Side-chain substitutions in a minibinder against oligoribonuclease

The target was oligoribonuclease from Pseudomonadota, an enzyme that degrades very short RNAs.

Target sequence: MTDISAVAGQPALVRNELNLVWLDMEMTGLDPDTDRIIEIAVVVTNSTLDIAVEGPVLAIHQSDETLAKMDDWNKNTHGRSGLIDRVRASSVTEADAAAQIAAFLARHVPPGKSPMCGNSICQDRRFMARWMPELERFFHYRNLDVSTLKELCRRWQPAIYKGFQKRAMHTALADIHESIDELKYYRERFLIPAAPAGETA

Starting minibinder, 83 residues: SHHETNELAARLARIFMRMVAENLKEEPELMKETREEFLRKLQEIGDGHDHDHDKTFEIADLMDKKVAKVRELAAEAEARRAQ

Predicted complex (target, then binder):
């Protein structure tokens, strides 16, 4: 089997307990008790964010009855993106998606080690805990939520906050890469770098 | 380490069993056979003399293979029931 990362000129990602699992979901609404997951994507990076390996991107089948319950905003948004058509056509269930993602994650990170990474990731985690509980347990209990840095930057350095350039496309996979780019942006522009070792002597 | 590899196997087995139950619920004999085969293959990997890293990839490879097989079996069974 060819390592796609190595062929593309990037070093292969070595399995490591400090690797980070990034994810994004699309849902039928905001309530994890009544709304359902309709898309999930994952990416694993190393701890310094230099290497990213894309995992499965899965439209998750939901009944027409479930899809019909969406409000107008969700119907229009997911209809225009083509996601509803992919959901209807998909044969992937929530359990299928969890199994495929778990096999991918196992190759890249030990179980229980990575926080759940993303933007506003608490919402994604609530949905996963409700509908894919065994996959949710694969993550460390902590989150790595880029929105925390976003909210601090918006308040403390609004010019830096406004300087982050967003991607034009809003697929689950593109949103993951945007979250990774945003964290790299805050690392470079907002966070205080470590002092050079020579200055303390 | 043995602990990390055993934890991985246990977590993947729980995910797999849920997937089998959902996909093959109308096929009880096939469900039983599929679950037993998966557990047997996991035990064979655990009994091997491979390094923990090699066992990790073998377990992940087993998971991929068996997930794909379950999806095939479910589709075939559904097609038979629709005739």
């Amino acid at each position: 089997m060819t390592d796609i990362s190595a062929v593309a000129g990037q070093p292969a990602l070595v399995r490591n307990e400090l690797n980070l699992v990034w994810l994004d979901m699309e849902m039928t609404g905001l309530d994890p008790d009544t709304d359902r997951i309709i898309e999930i994507a994952v990416v694993v990076t190393n701890s310094t964010l230099d290497i990213a390996v894309e995992g499965p991107v899965l439209a998750i089948h939901q009944s027409d009855e479930t899809l019909a319950k969406m409000d107008d905003w969700n119907k229009n948004t997911h209809g225009r993106s083509g996601l509803i058509d992919r959901v209807r056509a998909s044969s992937v269930t929530e359990a299928d998606a969890a199994a495929q993602i778990a096999a991918f994650l196992a190759r890249h990170v030990p179980p229980g080690k990575s926080p759940m990474c993303g933007n506003s990731i608490c919402q994604d985690r609530r949905f996963m805990a409700r509908w894919m509980p065994e996959l949710e347990r694969f993550f460390h209990y902590r989150n790595l939520d880029v929105s925390t840095l976003k909210e601090l930057c918006r308040r403390w350095q609004p010019a830096i906050y406004k300087g982050f350039q967003k991607r034009a496309m809003h697929t689950a996979l593109a949103d993951i890469h945007e979250s990774i780019d945003e964290l790299k942006y805050y690392r470079e522009r907002f966070l205080i770098p470590a002092a050079p070792a020579g200055e303390t002597a | 380490s043995h602990h990390e590899t055993n934890e991985l196997a246990a977590r993947l087995a729980r995910i797999f069993m849920r997937m089998v139950a959902e996909n093959l619920k109308e096929e009880p004999e096939l469900m039983k056979e599929t679950r037993e085969e998966f557990l047997r293959k996991l035990q064979e990997i655990g009994d091997g003399h491979d390094h923990d890293h090699d066992k990790t990839f073998e377990i992940a490879d087993l998971m991929d293979k068996k997930v794909a097989k379950v999806r095939e079996l479910a589709a075939e069974a559904e097609a038979r029931r629709a005739q």

The target site was an alanine-rich helical surface bordered by Pro111, Phe138 and the charged Arg15, Asp96, Arg107 and Glu134. The binder faced it with helices 1 and 3. All structures and binding outcomes here were computed, and none was tested by experiment.

1. L8S and R18K changed helix 1 of the starting design, where Leu8 lay against target Ala106, Pro111 and Phe138, and Arg18 against target Pro133. Predicted affinity fell sharply. Ser8 retained only Pro111, and Lys18 just grazed target Ala95. Lost hydrophobic packing was a likely cause, though either substitution could have contributed.

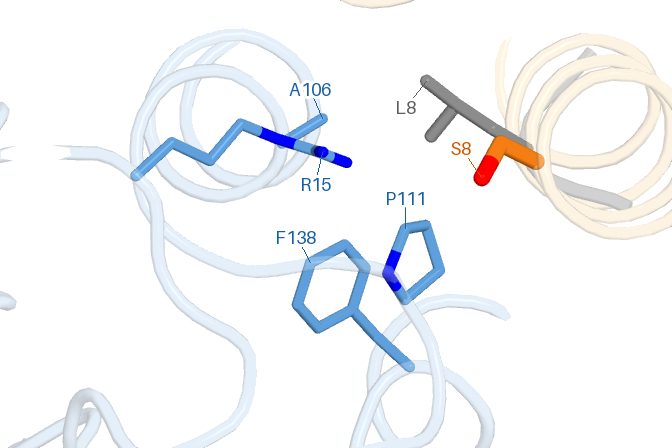
L8S, with the old side chain gray, the new one orange, and target Ala106, Pro111 and Phe138 blue. These views use one predicted model apiece and draw its polar contacts as dashes; the text counts only contacts that most of the models share.

2. E22L and D61Y replaced two acidic residues: Glu22 in helix 1 hydrogen-bonded to target Thr93 and the Ala95 backbone, and Asp61 in helix 3 formed a salt bridge with target Arg107. The pair was predicted to impair binding severely. No reliable complex emerged, perhaps because both carboxylates were gone.

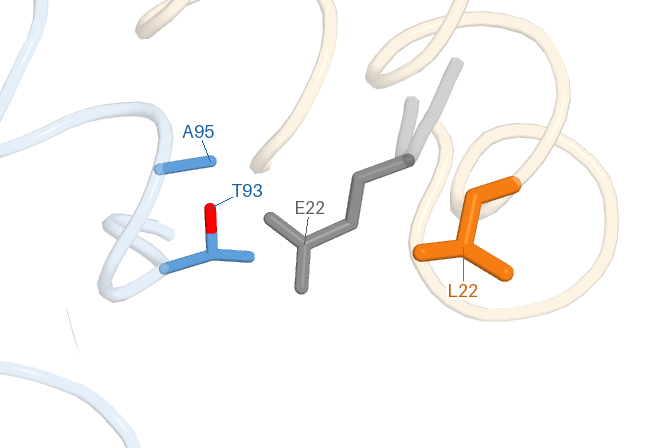
E22L overlaid on the earlier pose, with target Thr93 and Ala95.

3. I15L and R71L came next. Ile15 in helix 1 touched target Ala98, Ala99 and Glu134, while Arg71 in helix 3 hydrogen-bonded to target Ser91 and paired with Asp96. Predicted affinity was far lower, and the binder's placement was uncertain. Leucine cannot form a salt bridge, although altered branching at position 15 may also have mattered.

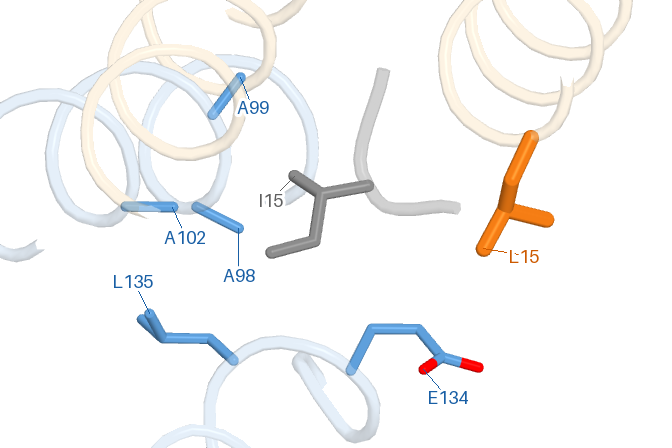
I15L overlaid on the earlier pose, with target Ala98, Ala99 and Glu134.

4. R71K alone replaced the arginine that met target Ser91 and Asp96. Predicted affinity rose, making this variant the current lead. Lys71 kept the Asp96 salt bridge and hydrogen-bonded to the backbone of Ser91. The shorter cation may have fitted more comfortably between them.

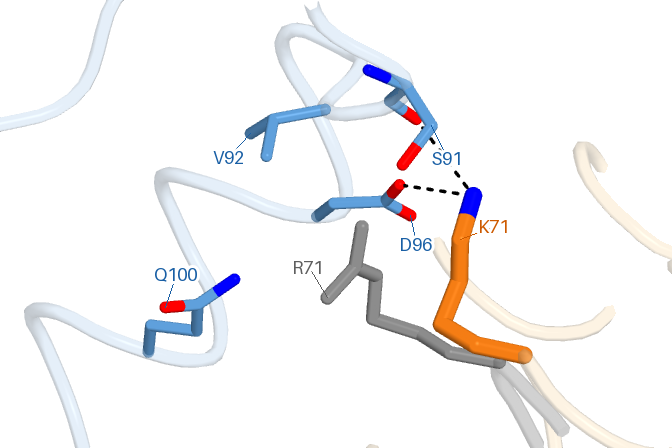
R71K with target Ser91 and Asp96.

5. I15N and T56N placed amides where Ile15 met target Ala98, Ala99 and Glu134, and where Thr56 in helix 3 rested against target Arg15. A large predicted loss followed, without a dependable pose. Burying a polar group against alanines is usually costly, but the two effects were not separated.

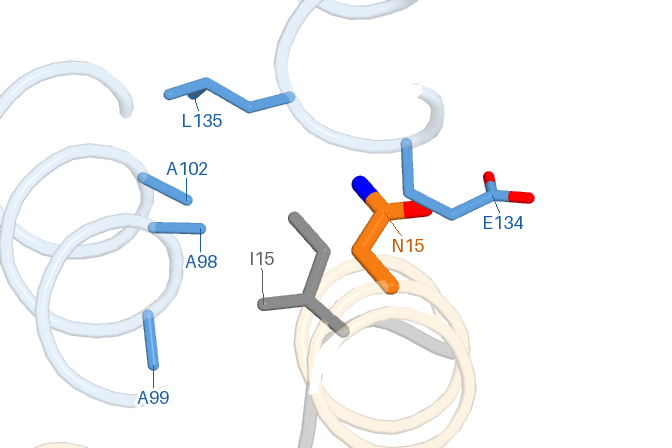
I15N with target Ala98, Ala99 and Glu134.

6. R11D and A60Q altered both contact helices. Arg11 had touched target Pro111 and hydrogen-bonded to the Arg137 backbone, while Ala60 sat against target Arg107. The variant was predicted to bind much more weakly. Its pose was unresolved, leaving charge reversal and crowding as possible explanations.

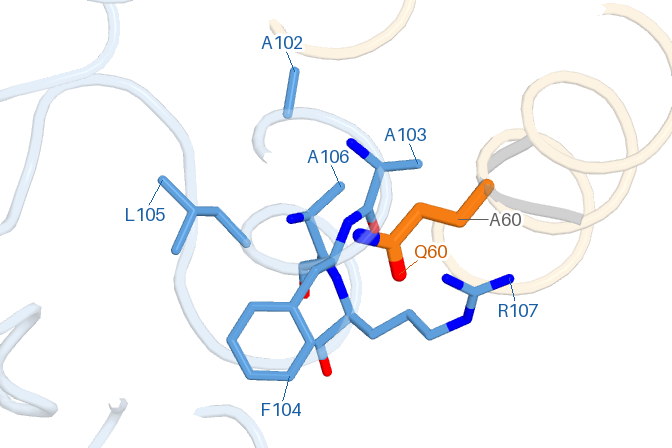
A60Q overlaid on the earlier pose, with target Ala103, Ala106 and Arg107.

7. T56S and A74K both lay in helix 3, where Thr56 touched target Arg15 and Ala74 had no lasting target partner. They were predicted to improve binding and joined R71K in the current lead. Ser56 added a hydrogen bond to Arg15, and binder Ala60 gained contact with target Ala103. Lys74 still lacked a stable partner, so serine seemed the likelier contributor, though it was not tested alone.

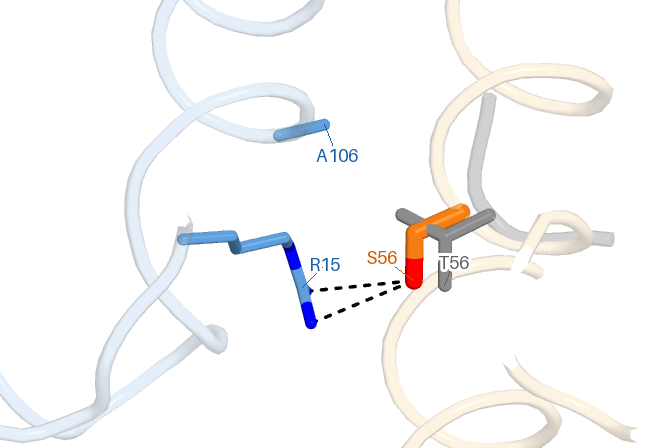
T56S with target Arg15 and Ala106.

8. E7W replaced a helix 1 glutamate that leaned on target Pro111. Predicted affinity fell steeply. Trp7 only brushed that proline, and binder Arg11 lost its packing there. The bulky ring probably disturbed this edge without finding a surface to cover.

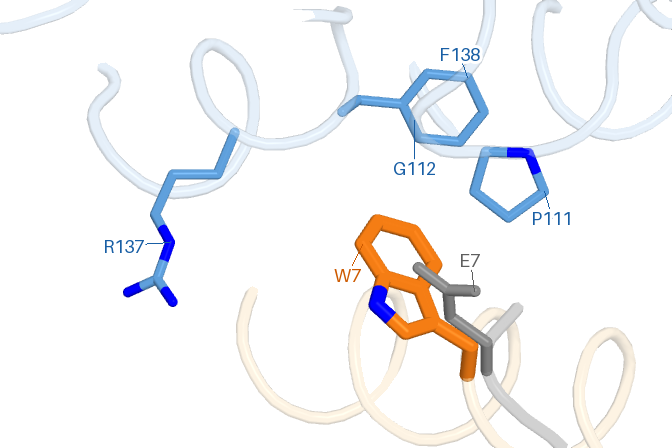
E7W with target Pro111, Arg137 and Phe138.

9. L12W enlarged a helix 1 residue that rested on target Ala102. The predicted loss was large. Trp12 reached target Ala102, Pro111 and Phe138, but the binder shifted: its Leu8 left target Ala106 and Phe138, and its Arg18 approached the like-charged target Arg137. Tryptophan apparently won its contacts at its neighbours' expense.

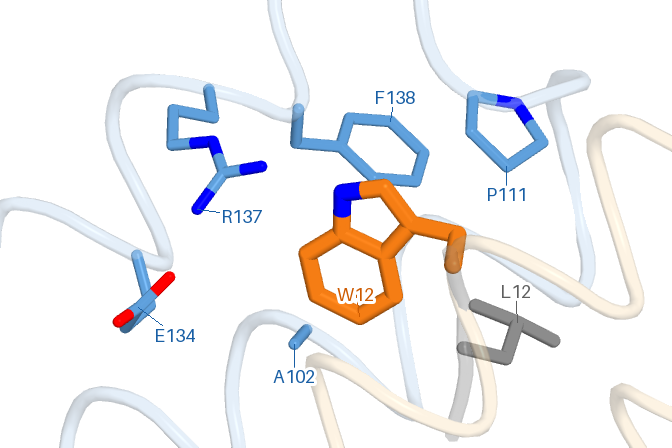
L12W with target Ala102, Pro111 and Phe138, the old binder overlaid on the new pose.

10. M19L and M63V shortened two methionines. Met19 in helix 1 covered target Ala95, Asp96 and Ala99, and Met63 in helix 3 covered target Ala99 and Ala103. Predicted affinity was much lower. Both replacements lost Ala99 while keeping their other partners, suggesting that this small residue was best reached by long side chains.

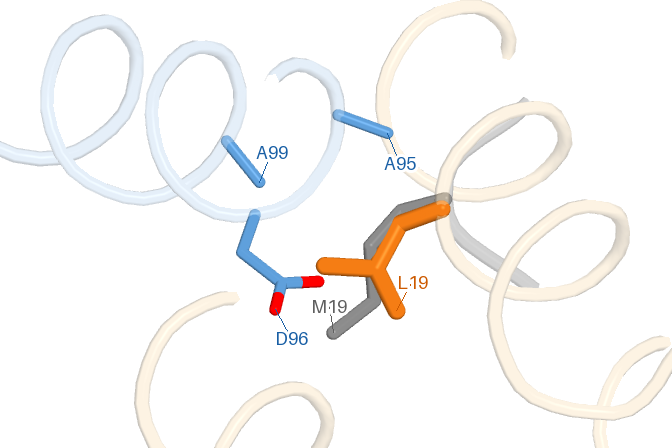
M19L with target Ala95, Asp96 and Ala99.

11. E7Y and K71R changed the glutamate beside target Pro111 and the lysine joining target Ser91 and Asp96. Together they were predicted to impair binding greatly. Tyr7 scarcely met Pro111, and Arg71 kept the Asp96 salt bridge but lost its packing there. Steps 4 and 8 suggested that both substitutions carried a cost.

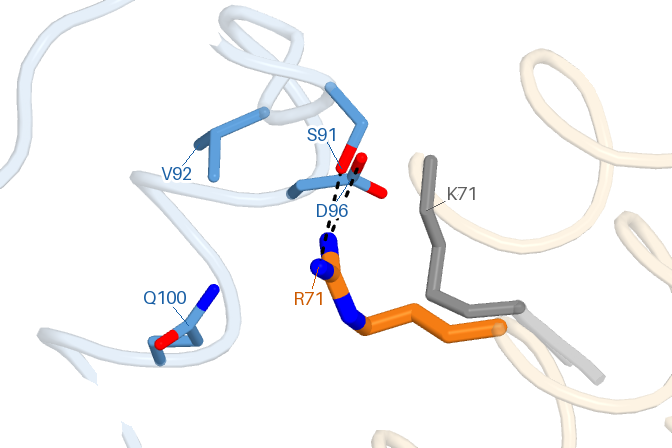
K71R with target Ser91 and Asp96.

12. S56T and D64E each added one carbon in helix 3, where Ser56 hydrogen-bonded to target Arg15 and Asp64 paired with target Arg107. Predicted affinity dropped substantially. Glu64 preserved the salt bridge, but Thr56 lacked the hydrogen bond, and binder Ala60 parted from target Ala103. The extra bulk may have changed how the helix settled.

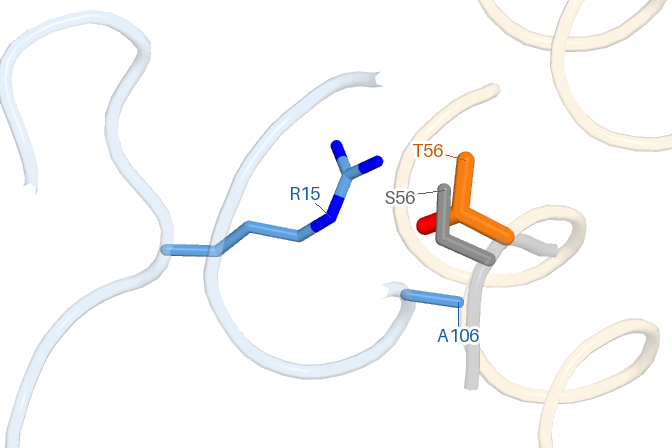
S56T with target Arg15 and Ala106.

13. L8Q alone replaced the leucine lying against target Ala106, Pro111 and Phe138. This design was predicted to bind far more weakly. Gln8 held only Pro111, and although binder Leu12 picked up the other two, binder Ser56 lost its packing against target Arg15. The patch appeared to need a nonpolar side chain at position 8.

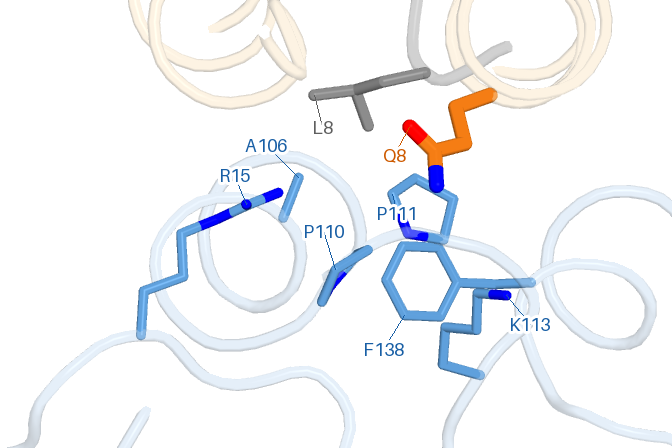
L8Q with target Ala106, Pro111 and Phe138.

14. L8M and S56K lengthened the residue on that same target patch and the one hydrogen-bonded to target Arg15. The result was a large predicted loss, with no trustworthy model of the complex. Lysine may have repelled Arg15, so methionine could not be judged separately.

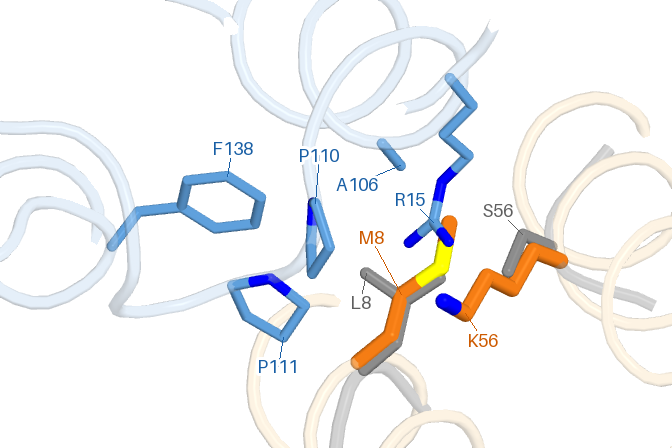
L8M and S56K overlaid on the earlier pose, with target Arg15, Ala106, Pro111 and Phe138.

15. R11A and F57H replaced the arginine contacting target Pro111 and the Arg137 backbone, and the helix 3 phenylalanine lying on target Arg107. Predicted affinity was higher, and both entered the current lead. Ala11 lightly touched target Pro111 and Phe138, while His57 stayed on Arg107. Binder Ile15 gained target Ala102 and Leu135, and binder Arg18 gained target Glu134. Helix 1 may have seated more closely, though neither substitution could be credited alone.

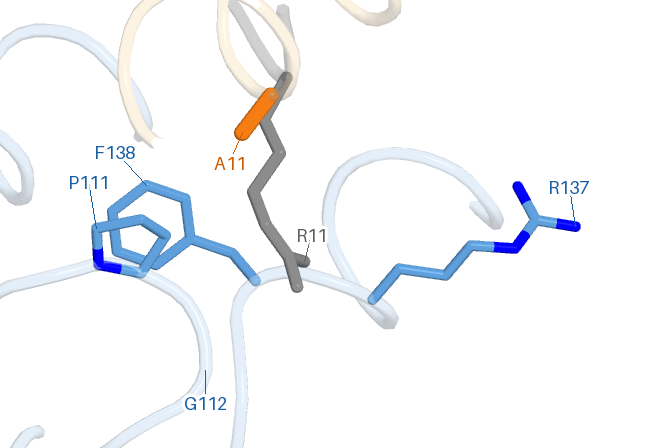
R11A with target Pro111, Arg137 and Phe138.

16. E22M exchanged the glutamate hydrogen-bonded to target Thr93 and the Ala95 backbone. Predicted affinity was essentially unchanged, and the current lead kept Glu22. Met22 touched only Ala95, and binder Arg18 lost a salt bridge to target Glu134. The contacts did not explain why these losses were tolerated.

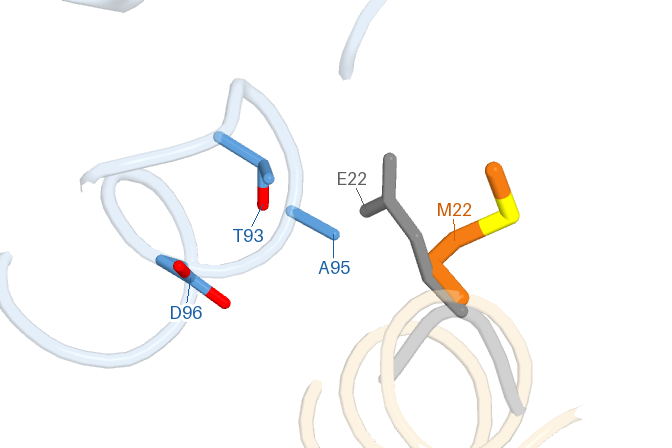
E22M with target Thr93 and Ala95.

17. L8E and H57F changed the leucine on target Ala106, Pro111 and Phe138 and the histidine on target Arg107. Predicted affinity fell a long way. Phe57 maintained its contact, while Glu8 formed a salt bridge with target Arg15 but gave up Ala106 and Phe138. The new ion pair probably could not repay the lost hydrophobic packing.

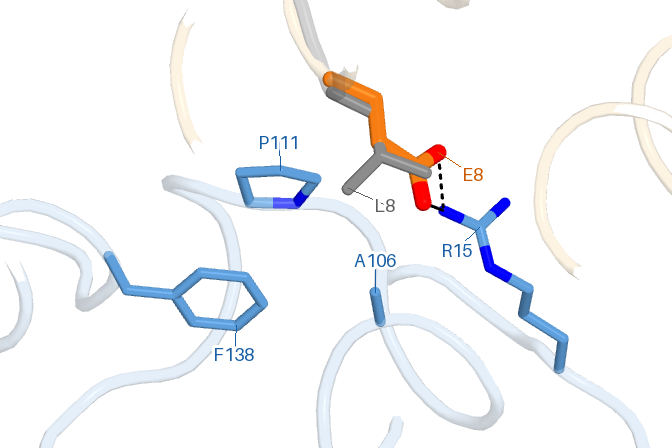
L8E with target Arg15, Ala106, Pro111 and Phe138.

18. K71Q put a neutral amide in place of the lysine bridging target Asp96 and the Ser91 backbone. The variant was predicted to bind more weakly. Gln71 merely skimmed target Asp96 and Gln100, while binder Arg18 lost target Glu134 and binder Glu22 its hydrogen bond to target Thr93. A positive charge likely helped anchor this end.

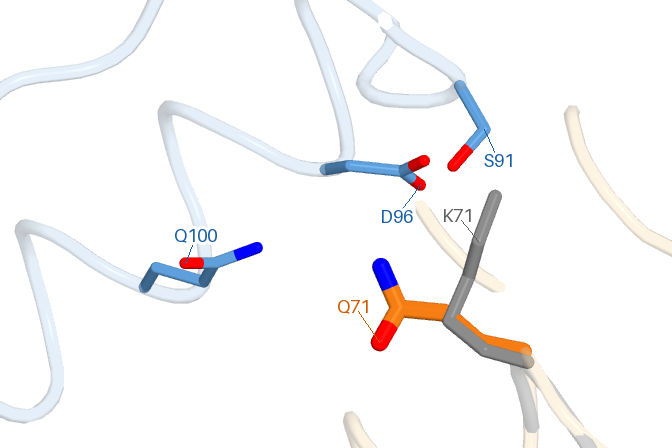
K71Q with target Ser91, Asp96 and Gln100.

The best design overall was that of step 15, carrying R11A, T56S, F57H, R71K and A74K. Its predicted affinity was far higher than that of the start.

Final sequence: SHHETNELAAALARIFMRMVAENLKEEPELMKETREEFLRKLQEIGDGHDHDHDKSHEIADLMDKKVAKVKELKAEAEARRAQ

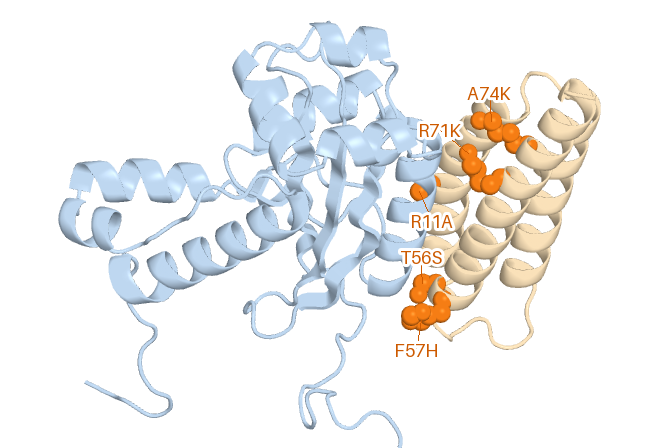
The final complex, with the target pale blue, the binder pale orange and the side chains that differ from the start as orange spheres.

The predictions favored a binder with a closely fitted hydrophobic centre: Leu8 on target Ala106, Pro111 and Phe138, with Leu12, Ile15, Met19 and Met63 covering the target's alanines. Around it, they favored complementary polar groups: Lys71 for target Asp96, a small hydrogen-bonding Ser56 for target Arg15, and Arg18 for target Glu134. The best model also surrounded target Arg107 with binder His57, Ala60, Asp61 and Asp64, although their individual contributions were not isolated. Binder position 11 accommodated alanine, and position 22 tolerated methionine. The predictions argued against polar or charged residues at position 8, large aromatics at 7 or 12, shortening both methionines together, and removing the positive charge at 71.